The binder, a nanobody, covers a surface of Spore-associated protein A made mostly of loops, with a few strand residues and a short stretch of helix. Tyrosine rings and a glycine-rich segment offer places to pack, and an aspartate and lysines supply charge.

Target sequence: MPQFKRLGSVAAVVGMTAAGMIATTGTAQAASYNGGCGSGYSVIGSKDVGDGTAYITYNSSNGYNCVVTVSDTPGTAMYLDARLRIHRTDAVWKANEYDAGTFKYYAGPVYIKAVDTCVDYGGSAGNASYIQINYGVHCG

Starting nanobody: QLQLVESGGGLVQAGGSLRLSCTASGSTGFMGWFRQGPGKEREFVAVINVGSGVIYYVDSVKGRFTISRDNAKNTLYLQMNSLKSEDTAVYYCAAIDRESGIRWYWGKGTRVTVSS

Computed backbone of the complex, before any changes:
Amino acid sequence: MPQFKRLGSVAAVVGMTAAGMIATTGTAQAASYNGGCGSGYSVIGSKDVGDGTAYITYNSSNGYNCVVTVSDTPGTAMYLDARLRIHRTDAVWKANEYDAGTFKYYAGPVYIKAVDTCVDYGGSAGNASYIQINYGVHCG
Amino acid sequence: QLQLVESGGGLVQAGGSLRLSCTASGSTGFMGWFRQGPGKEREFVAVINVGSGVIYYVDSVKGRFTISRDNAKNTLYLQMNSLKSEDTAVYYCAAIDRESGIRWYWGKGTRVTVSS
């Protein structure tokens, strides 16, 4: 089975998916989680990061967290940034702790194993000078 | 639409090695391998961010499996060493296309059976 059949409950939000926008004008919609972390990940939190939303997800089978940042204006290229790391106090983000660039839909996925461990997560949508992070969250 | 074609699965004894290949028909943002063992849900095994080169592995395969990519051929490889019976699964190549907004595309899968 190569399809996203397990996402049946997610499909119930068809009016909110970027690909499913109805013929009415393409007004900006609040982003919803797009399944970008792959099978087995469920949303455990979110953060408004400007013109989009960073979603943190968790896979209880393997203990991995994953973040994607989803644009409010799918199809329009903008700066998007998704970030996730084990909680710490320094300001430096390692290369494997973020995905950033000019994208049309989303940034990420970014994965880290964090069983019973606090993480920092967030990102940006639309403004590279506005990296917005929830520090020390989802500790268990 | 993105097409993914896997090969390289087979029967192998524990401790042995296999190399999986996956060729993509177009550009990708991320590529990787997921697997589904008997009675289990599909889980990520190894994923590479094609743009940055960042690689993620699930802990159970670290040090034994190596993901790599030939950009010129749009081909992803998974070198699987020191195979264990727990690695028995159907292995799926998967990819994200950032240009169309589609989430994960999936290959048909290739079966790996590790016998003791």

Residues are numbered sequentially along each chain, not by an antibody scheme. At the start, the binder's Phe30, Asn49 and Arg98 gather around target Asp99, while its Trp104 lies against target Gly36 and Gly38. Binder Phe44 and Tyr57 through Asp59 meet target Tyr64, and binder Asp59 and Glu99 pair with target Lys113 and Lys104, respectively.

All structures and outcomes here are computed predictions, and none has been confirmed by experiment. Each design makes a change to the incumbent, the best design so far, and is compared with it.

## Asn49 to Lys

Binder Asn49, which hydrogen-bonds to target Asp99, becomes Lys. The design ranks far worse than the starting nanobody, and no reliable binding pose emerges. Lysine might seem a natural partner for aspartate, but its longer chain probably cannot reproduce the geometry of the short amide.

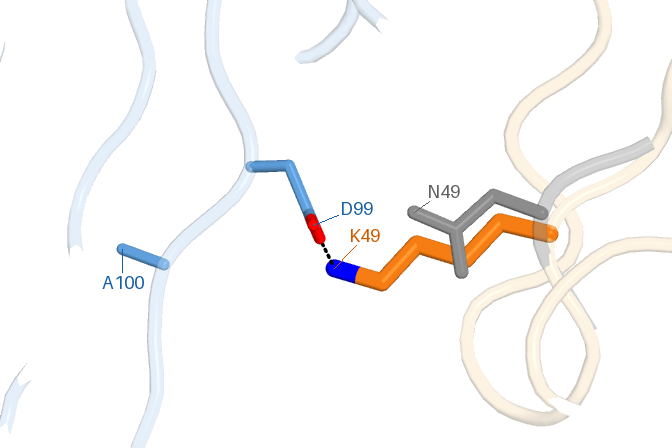
Binder Asn49 to Lys, with the old side chain in gray, the new one in orange, and target Asp99 and Ala100 in blue. These views use one predicted model apiece and draw its polar contacts as dashes; the text follows the consensus of the predictions, so the two can differ.

## Arg98 to Tyr

Binder Arg98 forms a salt bridge with target Asp99 and rests against target Phe103. With Tyr in its place, predicted binding is greatly reduced. The nanobody can no longer be placed with confidence, perhaps because in this sequence the change leaves Asp99 without a positive partner.

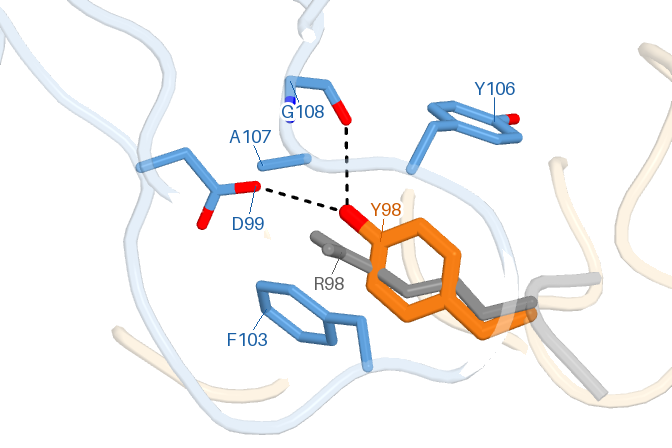
Binder Arg98 to Tyr, beside target Asp99, Phe103 and Tyr106.

## Arg98 to His

Here His replaces the same arginine, the binder's link to target Asp99 and Phe103. This design ranks worse, and its pose is uncertain. Histidine is shorter and mostly uncharged at neutral pH, so it is unlikely to sustain the salt bridge.

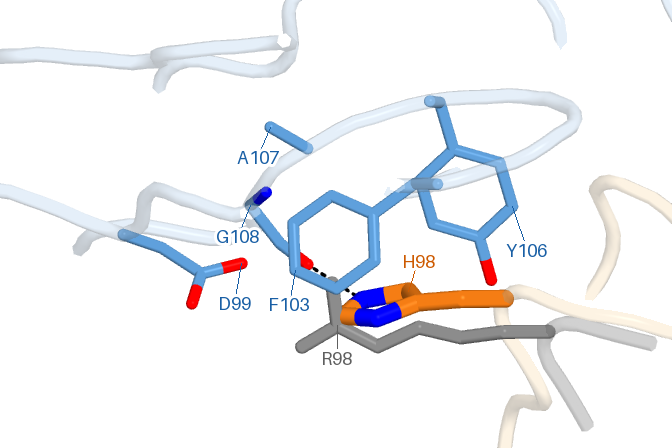
Binder Arg98 to His, with target Asp99, Phe103 and Tyr106 nearby.

## Arg98 to Leu

Changing binder Arg98 to Leu offers a purely hydrophobic side chain where arginine meets target Asp99 and Phe103. Predicted binding falls sharply, with no dependable pose to inspect. Leucine could in principle lean on a phenyl ring, but it has no polar group for the aspartate, which may be the larger need. Arg98 stays.

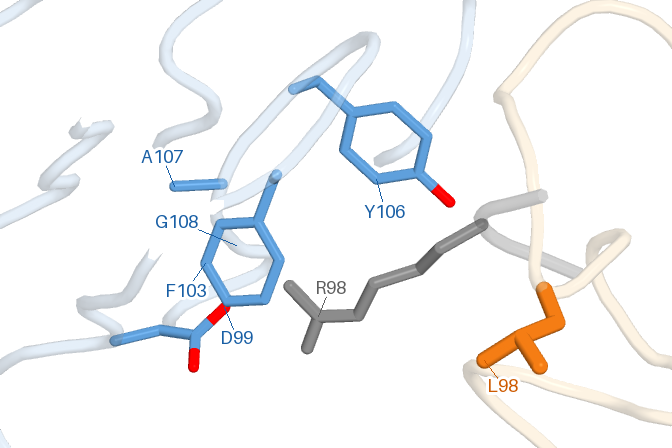
Binder Arg98 to Leu, facing target Asp99, Phe103 and Tyr106.

## Tyr56 to Leu

Binder Tyr56 hydrogen-bonds to the backbone of target Asn96 and lies against target Val110 and Tyr111. Changed to Leu, it gives a design that ranks worse and has no settled pose. Leucine keeps some hydrophobic character, but presumably lacks the reach and the hydroxyl needed to span helix and strand.

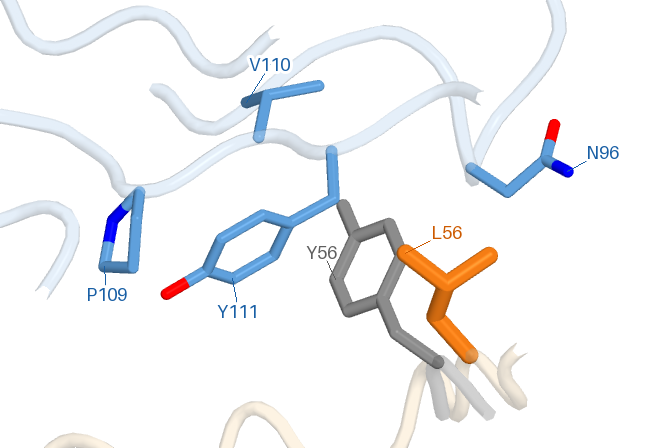
Binder Tyr56 to Leu, near target Asn96, Val110 and Tyr111.

## Trp104 to Thr

Thr replaces binder Trp104, which covers target Gly36 and Gly38 and hydrogen-bonds to the Gly36 backbone. The result ranks far worse, and the complex cannot be modelled reliably. Glycines leave their backbone open to a broad, flat ring, and a small branched side chain probably covers too little of it.

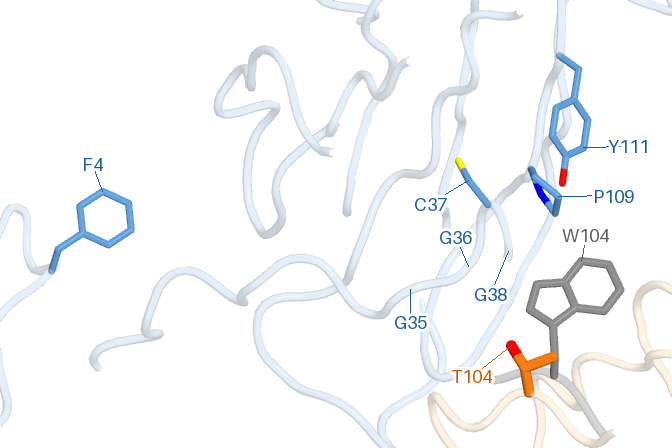
Binder Trp104 to Thr, beside target Gly35 through Gly38, Pro109 and Tyr111.

## Phe30 to Thr

Binder Phe30, whose ring touches target Asp99, Gly108 and Pro109, is changed to Thr. Predicted binding is reduced. There is no trustworthy pose from which to read new contacts, but aromatic rings pack well against proline and glycine, and threonine may leave that space underfilled.

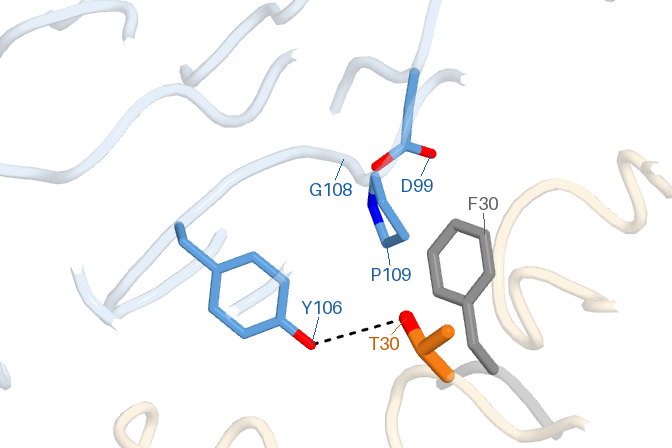
Binder Phe30 to Thr, among target Asp99, Tyr106, Gly108 and Pro109.

## Trp104 to Phe

Binder Trp104, on target Gly36 and Gly38, now becomes Phe. The design ranks worse, so the starting nanobody remains the incumbent. The new ring lies along target Gly36, Cys37 and Gly38, and binder Arg98 adds a contact with target Tyr106, but the hydrogen bond to Gly36 is gone. Taken with the larger loss for Thr, this suggests that a ring does part of the job, while the indole's size or its NH does the rest.

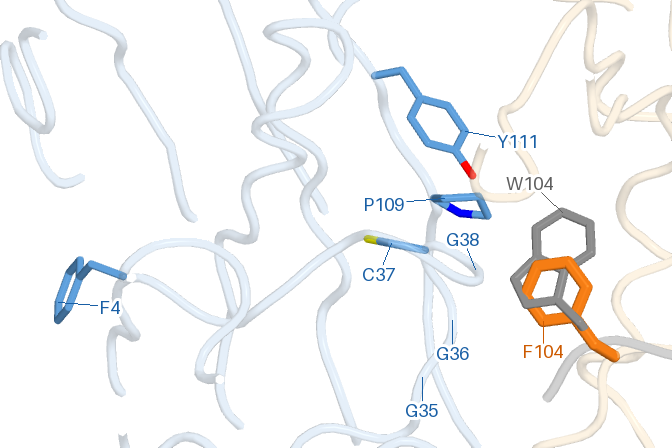
Binder Trp104 to Phe, along target Gly36, Cys37 and Gly38.

## Gly101 to Arg

Binder Gly101, which only grazes target Tyr105, becomes Arg. Predicted binding is improved, and this design becomes the incumbent. Arg101 forms a salt bridge with target Asp99, lies against Phe103 and Tyr106, and hydrogen-bonds to the Gly108 backbone. Binder Arg98 gives up its own contacts with Asp99 and Phe103, so one arginine effectively replaces another. The gain may come from the newcomer's fuller engagement of this site, or from added contacts of binder Ser100 with target Tyr105 and binder Trp104 with target Pro109.

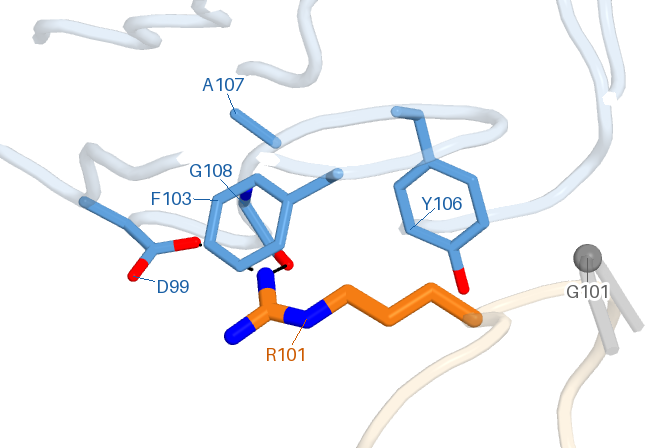
Binder Gly101 to Arg, with the old binder laid onto the new pose, near target Asp99, Phe103, Tyr106 and Gly108.

## Ser100 to Glu

In the incumbent, binder Ser100 rests against target Tyr105. The design with Glu here ranks better, and the change is carried forward alongside Arg101. Glu100 keeps the Tyr105 contact, adds a backbone-to-backbone hydrogen bond with it, and lies along target Lys104 in a salt bridge. A longer, acidic side chain plausibly suits this spot by reaching the lysine's charge.

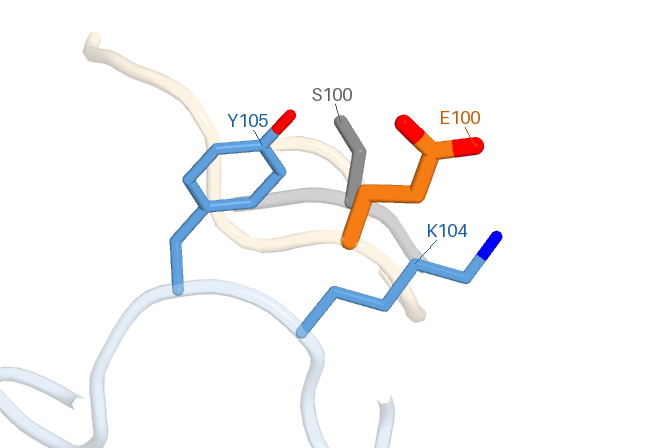
Binder Ser100 to Glu, next to target Lys104 and Tyr105.

## Tyr56 to Val

Val takes the place of binder Tyr56, the contact to target Asn96, Val110 and Tyr111. Predicted binding is reduced relative to the incumbent. Val56 touches target Tyr64 and Tyr111 but makes no bond to Asn96, and binder Asp59 loses its backbone hydrogen bond to Tyr64. As with Leu, a smaller aliphatic side chain seems unable to supply tyrosine's combination of packing and hydrogen bonding.

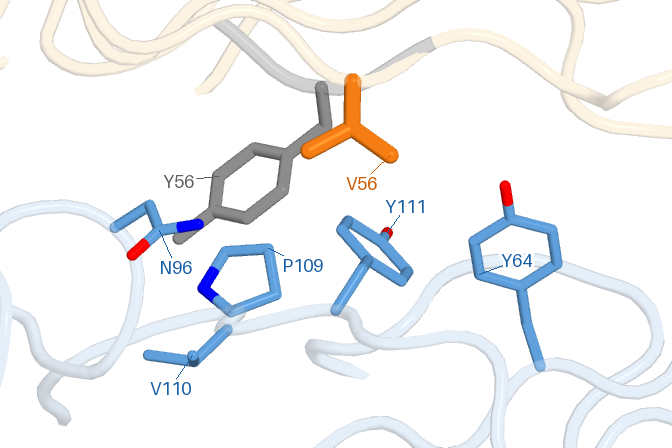
Binder Tyr56 to Val, with target Tyr64, Asn96, Val110 and Tyr111.

## Val54 to Ile

Binder Val54 sits against the target's helical Ala95 and Asn96, and changing it to Ile adds a single carbon. The design ranks worse. Ile54 touches the same residues, while elsewhere binder Phe34 and Trp104 gain contact with target Gly38, and binder Val47 with target Tyr111. These contacts do not explain the loss.

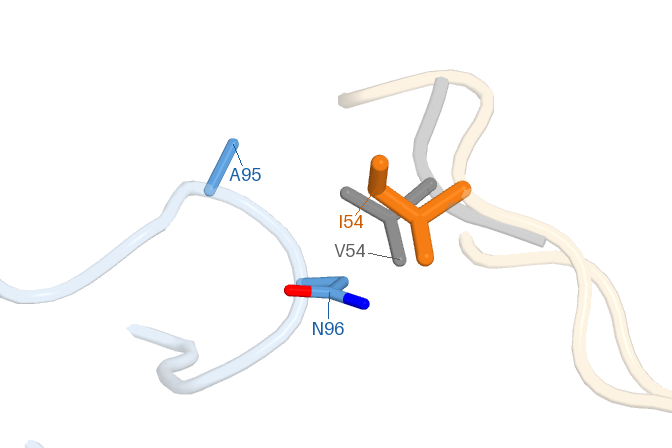
Binder Val54 to Ile, against target Ala95 and Asn96.

## Arg101 to Leu

Binder Arg101, engaged with target Asp99, Phe103, Tyr106 and Gly108, becomes Leu. Predicted binding is essentially unchanged, and the incumbent keeps Arg. Leu101 settles on target Pro74 and Tyr105, while binder Arg98 recovers its salt bridge to Asp99 and its contact with Phe103. A few packing contacts disappear elsewhere, including that of binder Phe30 with Asp99. The return of Arg98 probably compensates, suggesting that either position can serve the aspartate.

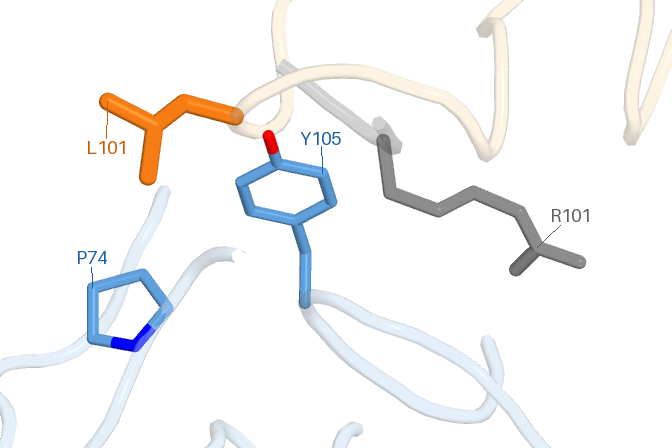
Binder Arg101 to Leu, with the old binder superimposed on the new pose, beside target Pro74 and Tyr105.

## Arg103 to Pro

Binder Arg103 makes only glancing contact with target Tyr106 and is changed to Pro. This design ranks better and takes over as the incumbent. Pro103 nestles against target Asn34, Gly35, Gly36 and Tyr106, and binder Phe34, Val47 and Ile96 gain contacts with target Gly38, Tyr111 and Pro109, respectively. The compact ring may fit the glycine-rich surface while stiffening the binder's loop. The gain comes even though binder Glu100 loses its hold on target Lys104 and its backbone bond to Tyr105.

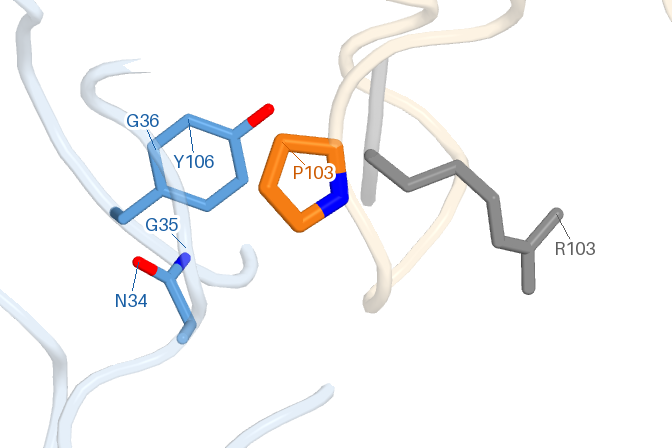
Binder Arg103 to Pro, near target Asn34, Gly35, Gly36 and Tyr106.

## Arg98 to Tyr in the altered loop

In the incumbent's model, binder Arg98 again meets target Asp99 and Phe103. It is changed to Tyr, now with Glu100, Arg101 and Pro103 present. The design ranks about the same, so Arg98 is retained. Tyr98 hydrogen-bonds to target Asp99 and the Gly108 backbone and lies against Phe103 and Tyr106. Binder Pro103 gains a backbone bond to Tyr106, while binder Phe30, Tyr56 and Trp104 each shed some packing. A change that is very costly in the starting sequence is thus tolerated here, possibly because the altered loop depends less on Arg98, though no single earlier change can be credited.

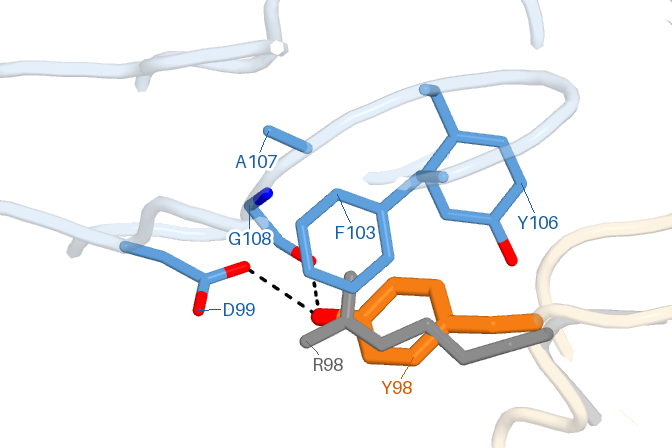
Binder Arg98 to Tyr in the altered loop, with target Asp99, Phe103, Tyr106 and Gly108.

## Val47 to Tyr

Binder Val47, a framework residue touching target Tyr111, becomes Tyr. Predicted binding is greatly reduced, and no convincing pose is found. The likeliest reading is crowding, with a large ring forced into a space that suits valine.

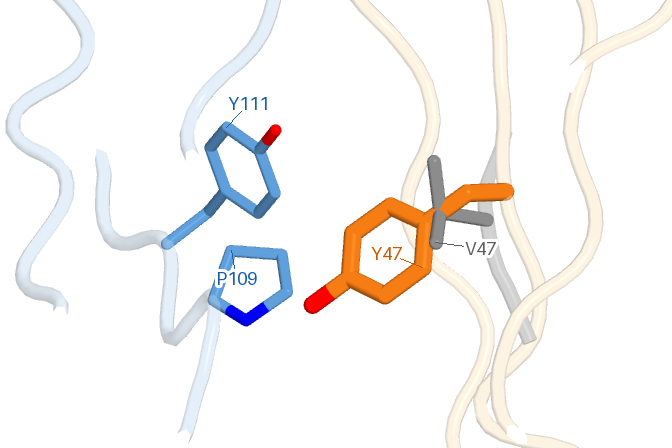
Binder Val47 to Tyr, beside target Pro109 and Tyr111.

## Ile102 to Lys

Binder Ile102, which has no consistent contact with the target, is changed to Lys. Predicted binding is improved, and the change is kept. Lys102 itself only brushes target Tyr106. Next door, binder Pro103 gains a backbone hydrogen bond to Tyr106, and binder Trp104 trades contact with target Gly38 for Pro109. The benefit is probably indirect, perhaps through the way the loop sits.

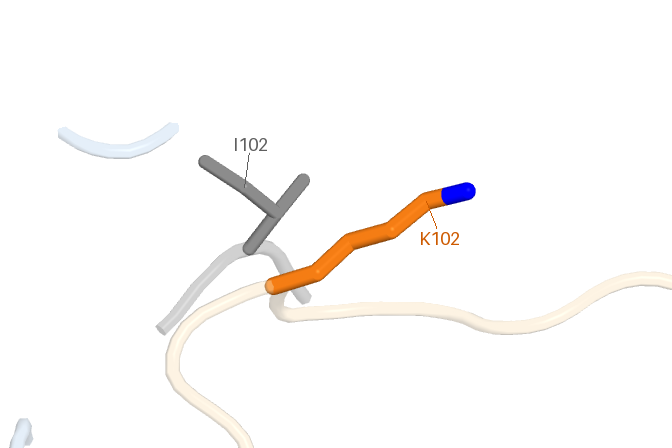
Binder Ile102 to Lys, with no target residue close enough to be drawn.

## The best design and what the target favors

The best design combines Ser100 to Glu, Gly101 to Arg, Ile102 to Lys and Arg103 to Pro, all in the nanobody's third hypervariable loop. It ranks far better than the start, and its interface is predicted with confidence.

Final nanobody: QLQLVESGGGLVQAGGSLRLSCTASGSTGFMGWFRQGPGKEREFVAVINVGSGVIYYVDSVKGRFTISRDNAKNTLYLQMNSLKSEDTAVYYCAAIDREERKPWYWGKGTRVTVSS

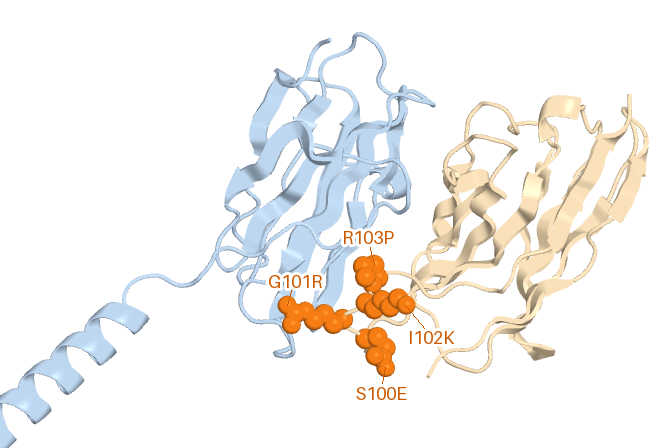
The whole final complex, with the target in pale blue, the binder in pale orange and the side chains that differ from the start as orange spheres.

Some contacts that accompany a gain do not last. In the final model, binder Arg101 lies on target Pro74 and Tyr105, leaving target Asp99 to Arg98, and the salt bridge to target Lys104 comes from binder Glu99 rather than Glu100.

The predictions favor a binder that surrounds target Asp99 with a short hydrogen-bonding side chain at position 49, an aromatic ring at 30, and an arginine from 98 or 101. They favor Trp at 104 and a compact Pro at 103 against the glycine-rich loop, and Tyr at 56 to span target Asn96 through to Val110 and Tyr111. Glu is preferred to Ser at binder position 100, and Lys to Ile at 102. The contacts around target Tyr64 and the acidic partners for its Lys104 and Lys113 appear in both the starting and final models, though no change tests them directly.

The predictions argue against smaller side chains at binder positions 30, 56 and 104, against Lys at 49, and against enlarging the valines at 47 and 54. Arg98 is safest left in place, since Tyr matches it only once the neighbouring loop has changed.